Q: What is the starting design, and how does it sit on its target?

A: It is an 82-residue minibinder against a DUF2262 domain-containing protein from unclassified Lachnospiraceae, possibly just one domain of that protein.

Target sequence: MDIISESQYIFEKQAFKKLLIDARMHEIVYAETFSLIFYNKYPENDWMPKKMHLIIDAPFWVGDKSNWEKLIQEEGIIEMKDNMIAYELANIRYHNLIGVQKIDFLEKYLCIFLEGEKVLSIAYDNESDYAWILEDDKDLQERVIVGCDGIRIFSRNIPVDAI

Starting binder: MILDKINEIIDLAYPVLREIYREKGVEKIRVFAVPTDDGFIIIVEEAERPKNRKRYYLPVEVAERLTPEEIVEEIKESIQRQ

Modelled complex:
């Protein structure tokens, strides 16, 4: 059963971009996996939360765009050990290079481009329960959610006319 | 329509699951419905230990046949069995 249409899938990718473009990655949480907390002080639309958590449960890489461009040409999944991810994220935060400038949904990766030519690259991992989930911290009935199970994107509480 | 019912199920399940985990000393959990080809996987995980997540498989035909309350009881039983 495919309960998610292609137009809904495009809609959800566009909603994800709208939620994070111009947001700032202020906080990094590590508890077996990484969560990144993004703030958008002045959201463009009323439905958009000011604070979003990106929960990551797939191969994850953080570094300079020039290095990422070399790695993407190689076979295999681009990933990084957790301690190196933590180091790179702390460095980004320390230098305040935390503004989201561009988001690409590539064939194998969600790519979030930050200031200072920094890239966050999250693989689609179709053997996981989910690759990543972006959500706010409201009560569940009102919570805005966009997530990826490794194959498809899904969402909750995004107005049908949001895009 | 099925998405609305899945969301209702999650909304009803969350406080029940939160209490079960709070009795074990877990303060914060996450509850998601992840779509599959023939239904959904309901995932319950501890915010601080997401690798120890538990799963309930919910086929569309079951989601259509049972009430949200009946499904929440099955989720509760399944999660406690794991």

The structures and binding changes described here are computed predictions, not measurements. The binder's first helix lies against target Leu140, Gln141 and Arg156. Its first strand runs past target Ile55, Tyr130, Ile133 and Phe154, while its other strands and a loop face target Glu32, Asp57 and Asp129.

Q: The first candidate is R30V + R53W. Binder Arg30 packs against target Ile55, and binder Arg53 forms salt bridges with target Asp57 and Asp129. What happens?

A: Predicted affinity falls sharply, and no reliable binding arrangement emerges. Removing positive charge beside acidic target residues is a plausible cause, but the edits cannot be separated. The starting sequence remains the working design.

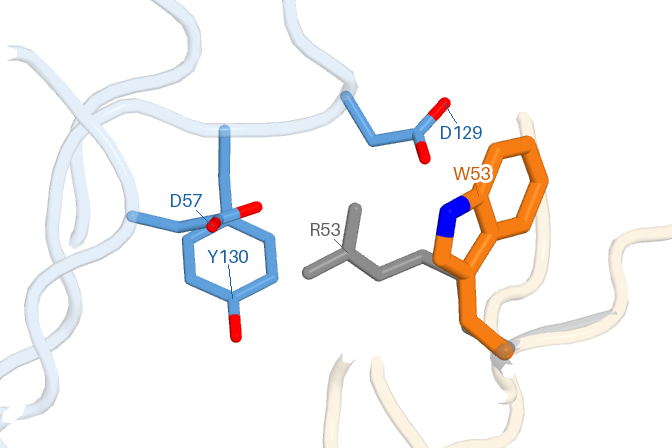
R53W near target Asp57, Asp129 and Tyr130, overlaid on the earlier design's pose, with the old side chain gray, the new one orange and target residues blue. Each close-up shows one of several predicted models, with close polar atoms joined by dashes; the description keeps to bonds found in a majority of the models.

Q: What about I2K + P50L? Binder Ile2 has no consistent target contact, and the loop residue Pro50 rests on target Glu32 and Thr33.

A: Predicted affinity falls. Lys2 stays out of contact, while Leu50 packs against target Asp57 and makes a backbone hydrogen bond to target Glu32. The binder shifts, and its Lys51 stops packing on target Thr33. Proline's rigidity may help shape this loop.

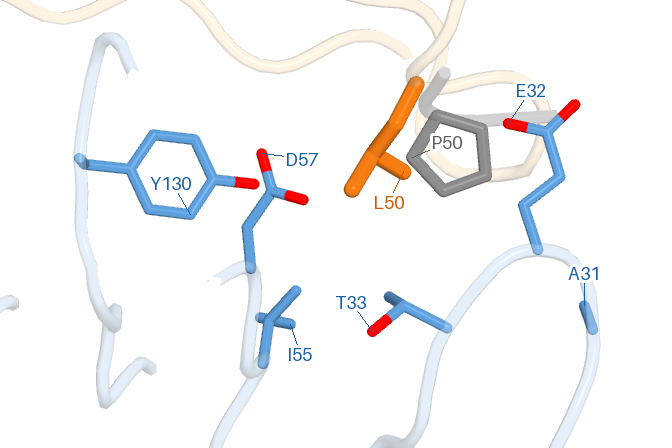
P50L with target Glu32, Thr33 and Asp57.

Q: R30N + D37I changes the arginine on target Ile55 and the aspartate paired with target Arg152. How does it fare?

A: Its predicted affinity drops. Asn30 only grazes target Ile55 and Glu135, and Ile37 brushes target Met1 with no salt bridge. Asparagine probably lacks arginine's reach, though either edit could be responsible.

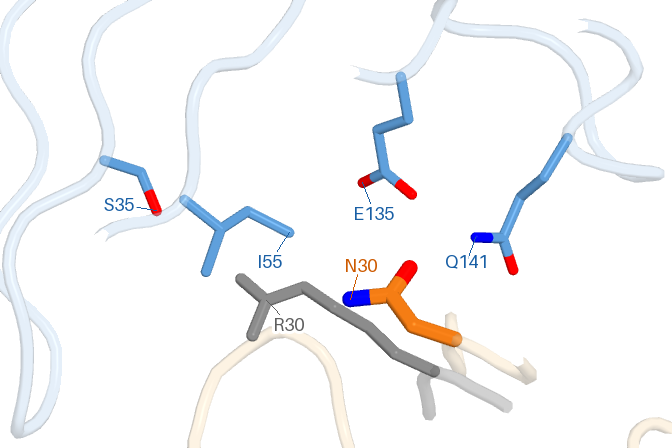
R30N with target Ile55 and Glu135.

Q: In A47R + E48G, both original loop residues lightly touch target Ala31, and binder Glu48 also skims target Glu32. What is the result?

A: Affinity is predicted to fall. Arg47 gains salt bridges to target Glu135 and Asp137, but sits near the like-charged target Arg143. Binder Lys51 and Arg53 also lose packing on target Thr33 and Asp129, respectively. Repulsion, or a loop loosened by glycine, may outweigh the new pairings.

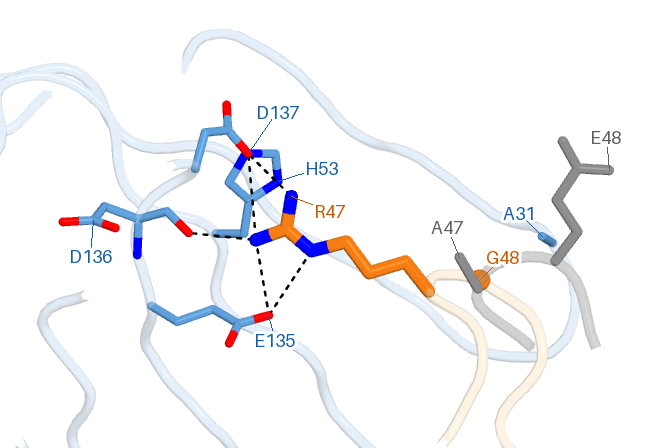
A47R + E48G with target Ala31, Glu135, Asp136 and Asp137.

Q: And F32M + K51A? Binder Phe32 packs on target Tyr130 and Ile133. Binder Lys51 lies on target Glu32 and Thr33, with a backbone hydrogen bond to the former.

A: There is a large fall in predicted affinity. Met32 keeps the same partners. Ala51 retains the backbone bond but loses the packing, as does neighboring Pro50. The loop probably relies on lysine's long side chain, and methionine may also fit less snugly than a flat ring.

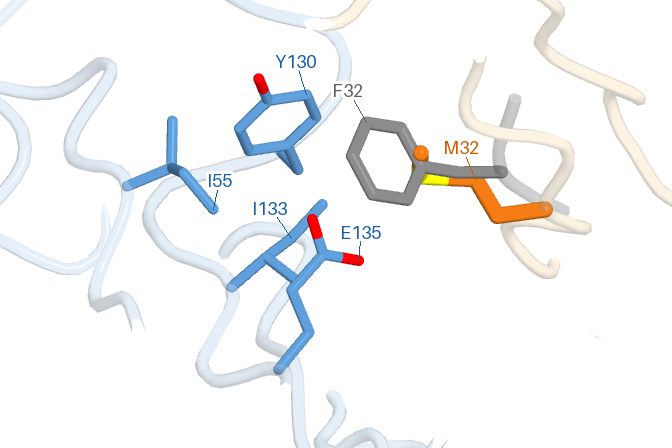
F32M with target Tyr130 and Ile133.

Q: Y14F + F40Y exchanges two aromatics. Binder Tyr14 sits against target Leu140, and binder Phe40 against target Ile3. What does that do?

A: Predicted affinity rises, and this becomes the working design. Phe14 still packs on target Leu140, Tyr40 has no lasting target contact, and binder Arg49 loses its salt bridge to target Glu32. The contacts do not explain the gain, although a ring without a hydroxyl may suit the nonpolar leucine.

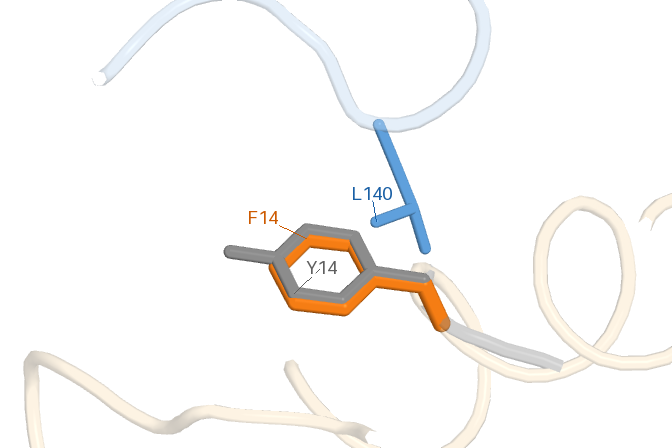
Y14F beside target Leu140.

Q: How does L3F + D37S compare with that? Binder Leu3 makes no steady target contact, and binder Asp37 pairs with target Arg152.

A: Predicted affinity goes down. Phe3 finds no partner, and Ser37 only brushes target Arg152. Binder Arg53 also loses a hydrogen bond that it makes to target Ser128 in the working design. The lost bonds or the added bulk could be responsible.

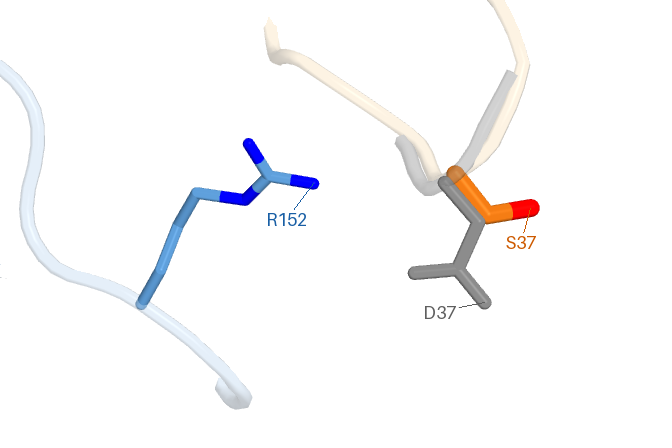
D37S beside target Arg152.

Q: F14Y + E74L restores tyrosine where binder Phe14 meets target Leu140, and replaces a glutamate with no stable target contact. Which way does it go?

A: Predicted affinity falls. Tyr14 still packs on target Leu140 and Leu74 stays clear of the target, while binder Val34 loses target Phe154 and binder Arg53 loses target Ser128. This fits a preference for phenylalanine at position 14, though E74L clouds the comparison.

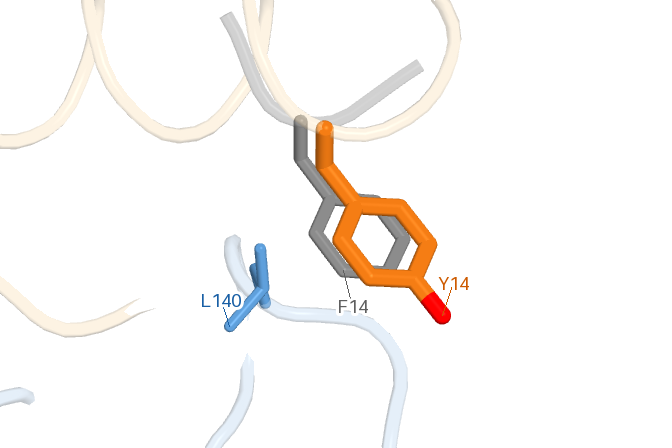
F14Y beside target Leu140.

Q: In L3F + I41K, neither original residue consistently touches the target. What follows?

A: Predicted affinity holds about level, so the working design stays. Phe3 now packs on target Phe154, and Lys41 forms a salt bridge with target Asp129. Binder Val34 loses its contact with target Phe154, so gains and losses may cancel.

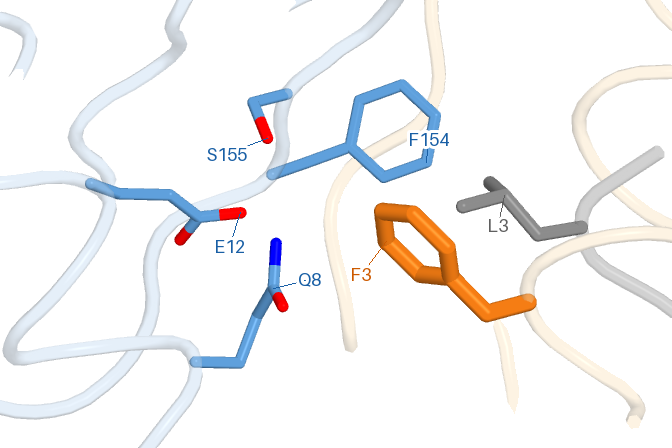
L3F with target Gln8, Glu12, Phe154 and Ser155.

Q: What of P35Y + D37E? Binder Pro35 lies on target Arg152 and Phe154, and binder Asp37 is the salt-bridge partner of that arginine.

A: The candidate loses predicted affinity. Tyr35 keeps those partners and adds target Ile4 and a backbone hydrogen bond to target Arg152. However, Glu37 makes no salt bridge, binder Thr36 loses its backbone bond to that arginine, and binder Val34 leaves target Phe154. The larger side chains may disturb the strand's fit.

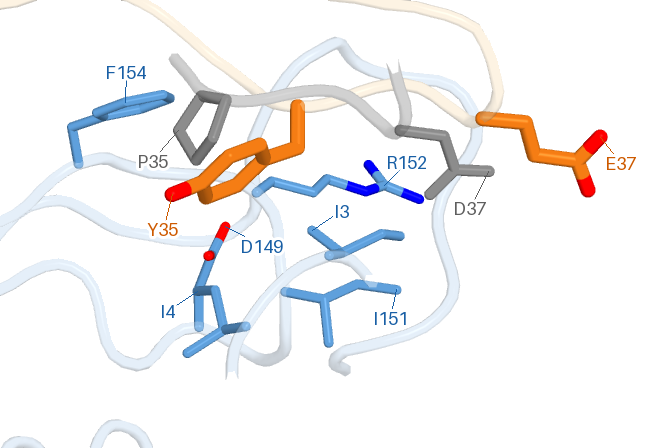
P35Y + D37E with target Ile3, Ile4, Arg152 and Phe154.

Q: F32L + I43R alters the ring on target Tyr130 and Ile133, and the isoleucine against target Asp129. What is predicted?

A: Predicted affinity falls steeply, and the binder has no dependable placement. Arginine near an aspartate looks complementary, but it might crowd the site, and leucine might cover the nonpolar patch poorly. Without a reliable structure, both explanations are tentative.

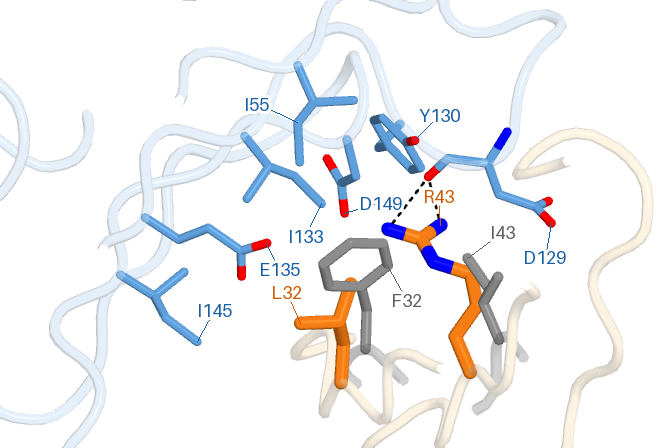
F32L + I43R with target Asp129, Tyr130 and Ile133.

Q: How about F14W + I43E, where binder Phe14 touches target Leu140 and binder Ile43 touches target Asp129?

A: This brings a large drop in predicted affinity. Trp14 reaches target Leu140 and Gln141, while Glu43 puts negative charge beside target Asp129. The binder shifts, and its Val34 loses target Asp149 and Phe154. Repulsion is a likely contributor. Since both charges fare badly at position 43, isoleucine's shape may matter too, though each came with another edit.

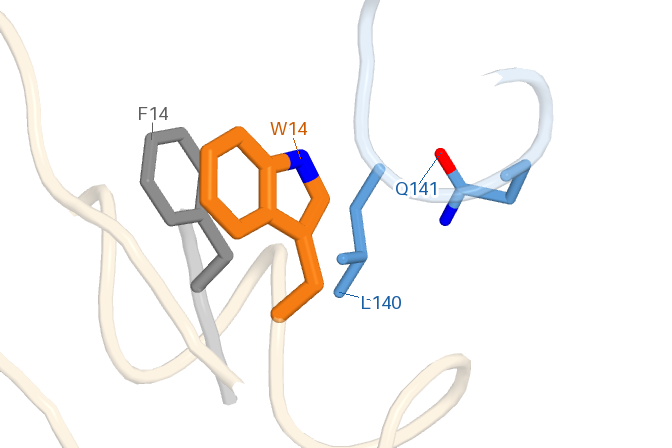
F14W with target Leu140 and Gln141.

Q: R53S + R55A replaces two binder arginines. Both pair with target Asp129, and Arg53 also bonds to target Asp57 and Ser128. What is the effect?

A: Predicted affinity falls a long way. Ser53 has no steady contact, Ala55 scarcely reaches target Asp129, and the binder moves. Short, neutral side chains probably leave this acidic patch without the partners it needs.

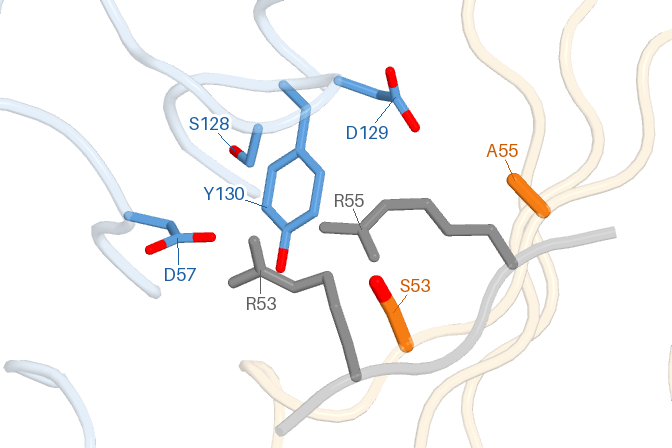
R53S + R55A with target Asp57, Ser128 and Asp129.

Q: D37S + I41K changes the aspartate paired with target Arg152 and an isoleucine with no regular target contact. How does it come out?

A: Predicted affinity rises, and both edits join the working design. Ser37 only grazes target Arg152, while Lys41 packs on target Asp129 and forms a salt bridge with it. Alongside L3F, D37S lowered predicted affinity and I41K left it level. That suggests the lysine supplies the benefit and the salt bridge at position 37 is dispensable, though neither edit appears alone.

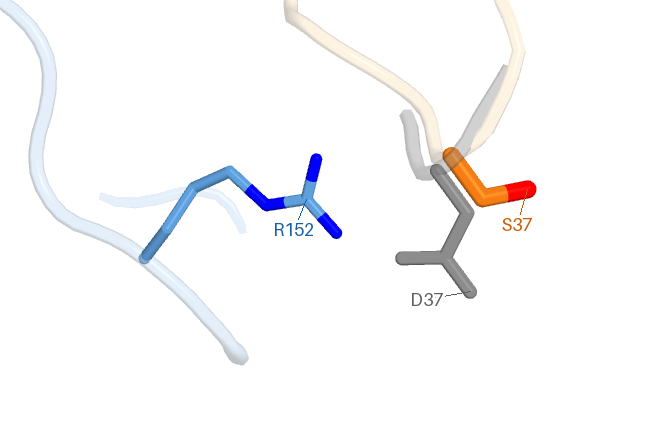
D37S next to target Arg152.

Q: What happens with R30H + R55M? Binder Arg30 rests on target Ile55, and binder Arg55 pairs with target Asp129.

A: A steep fall in predicted affinity follows. His30 makes only glancing contact with target Ile55 and Glu135, and Met55 has no steady partner. Binder Lys41 gains a hydrogen bond to the backbone of target Asp129, but apparently cannot make up for the missing arginines.

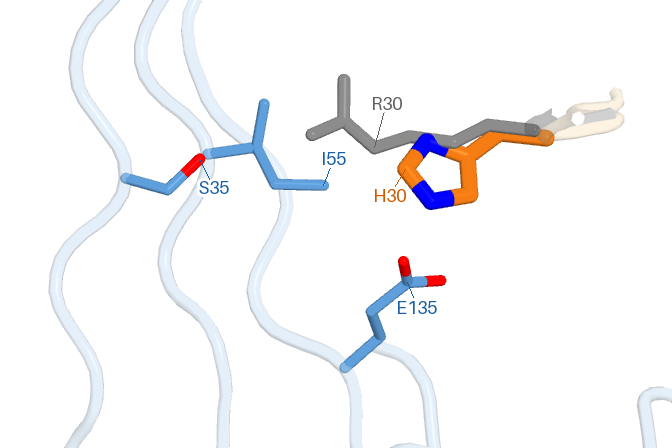
R30H with target Ser35, Ile55 and Glu135.

Q: And N7L + N52D? Binder Asn7 packs on target Arg156, and binder Asn52 just touches target Glu32.

A: Predicted affinity is much lower. Both new residues keep those contacts, while binder Val34 loses target Phe154 and binder Arg49 loses target Glu32. These changes hardly explain so large a fall. Asp52 may be repelled by the target glutamate, or leucine may be a poor neighbor for the charged arginine.

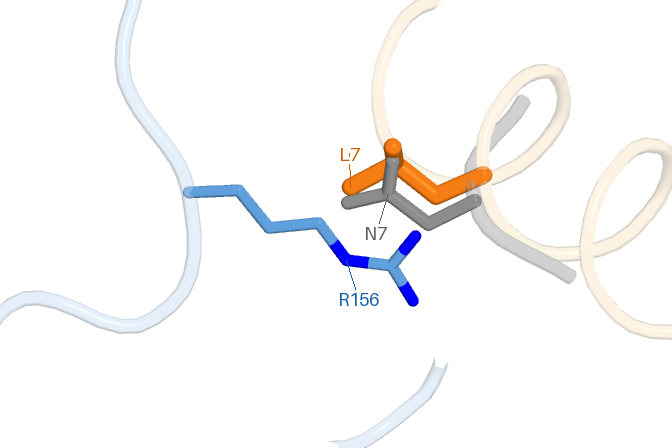
N7L beside target Arg156.

Q: In E45K + R53Y, binder Glu45 packs on and hydrogen-bonds to target Tyr130, and binder Arg53 bridges target Asp57 and Asp129. What is the outcome?

A: Predicted affinity drops sharply. Lys45 pairs with target Asp57 but loses the hydrogen bond to target Tyr130, and Tyr53 hydrogen-bonds to target Asp129. The binder shifts, its Ile10 leaving target Leu140 and its Val34 leaving target Asp149 and Phe154. The new bonds seem a poor substitute for the original network.

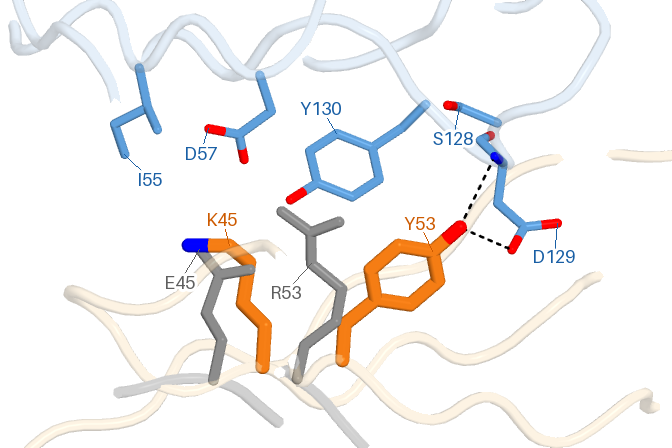
E45K + R53Y with target Asp57, Asp129 and Tyr130.

Q: Which design is best overall?

A: The one carrying Y14F + D37S + F40Y + I41K. Its predicted affinity is far above that of the start, and its interface is modelled with confidence.

Final binder: MILDKINEIIDLAFPVLREIYREKGVEKIRVFAVPTSDGYKIIVEEAERPKNRKRYYLPVEVAERLTPEEIVEEIKESIQRQ

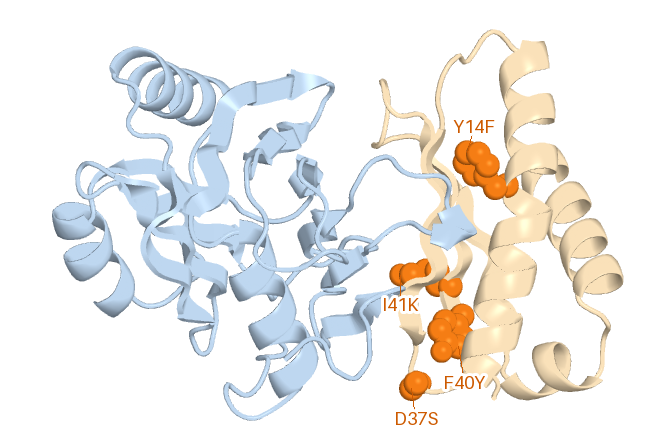
The final complex, with the target pale blue, the binder pale orange and side chains that differ from the start as orange spheres.

Q: What does this target want from a binder?

A: The predictions favor long, positive side chains around target Asp57 and Asp129, supplied by binder Lys41, Lys51, Arg53 and Arg55. They also favor nonpolar packing: binder Ile10 and Phe14 on target Leu140, Phe32 on target Tyr130 and Ile133, Val34 and Pro35 on target Phe154, and Ile43 against target Asp129.

The favored design keeps binder Arg30 reaching target Ile55, Glu45 bonded to target Tyr130, Asn7 and Asp11 at target Arg156, and Pro50 on target Glu32 and Thr33. Binder position 37 can do without its charge.

The predictions argue against removing the arginines at binder positions 30, 53 and 55, putting a charge at 43, adding acids near the target's acidic residues, or gaining contacts at the cost of the existing fit. Because the edits come in pairs, each preference for a single position remains an inference.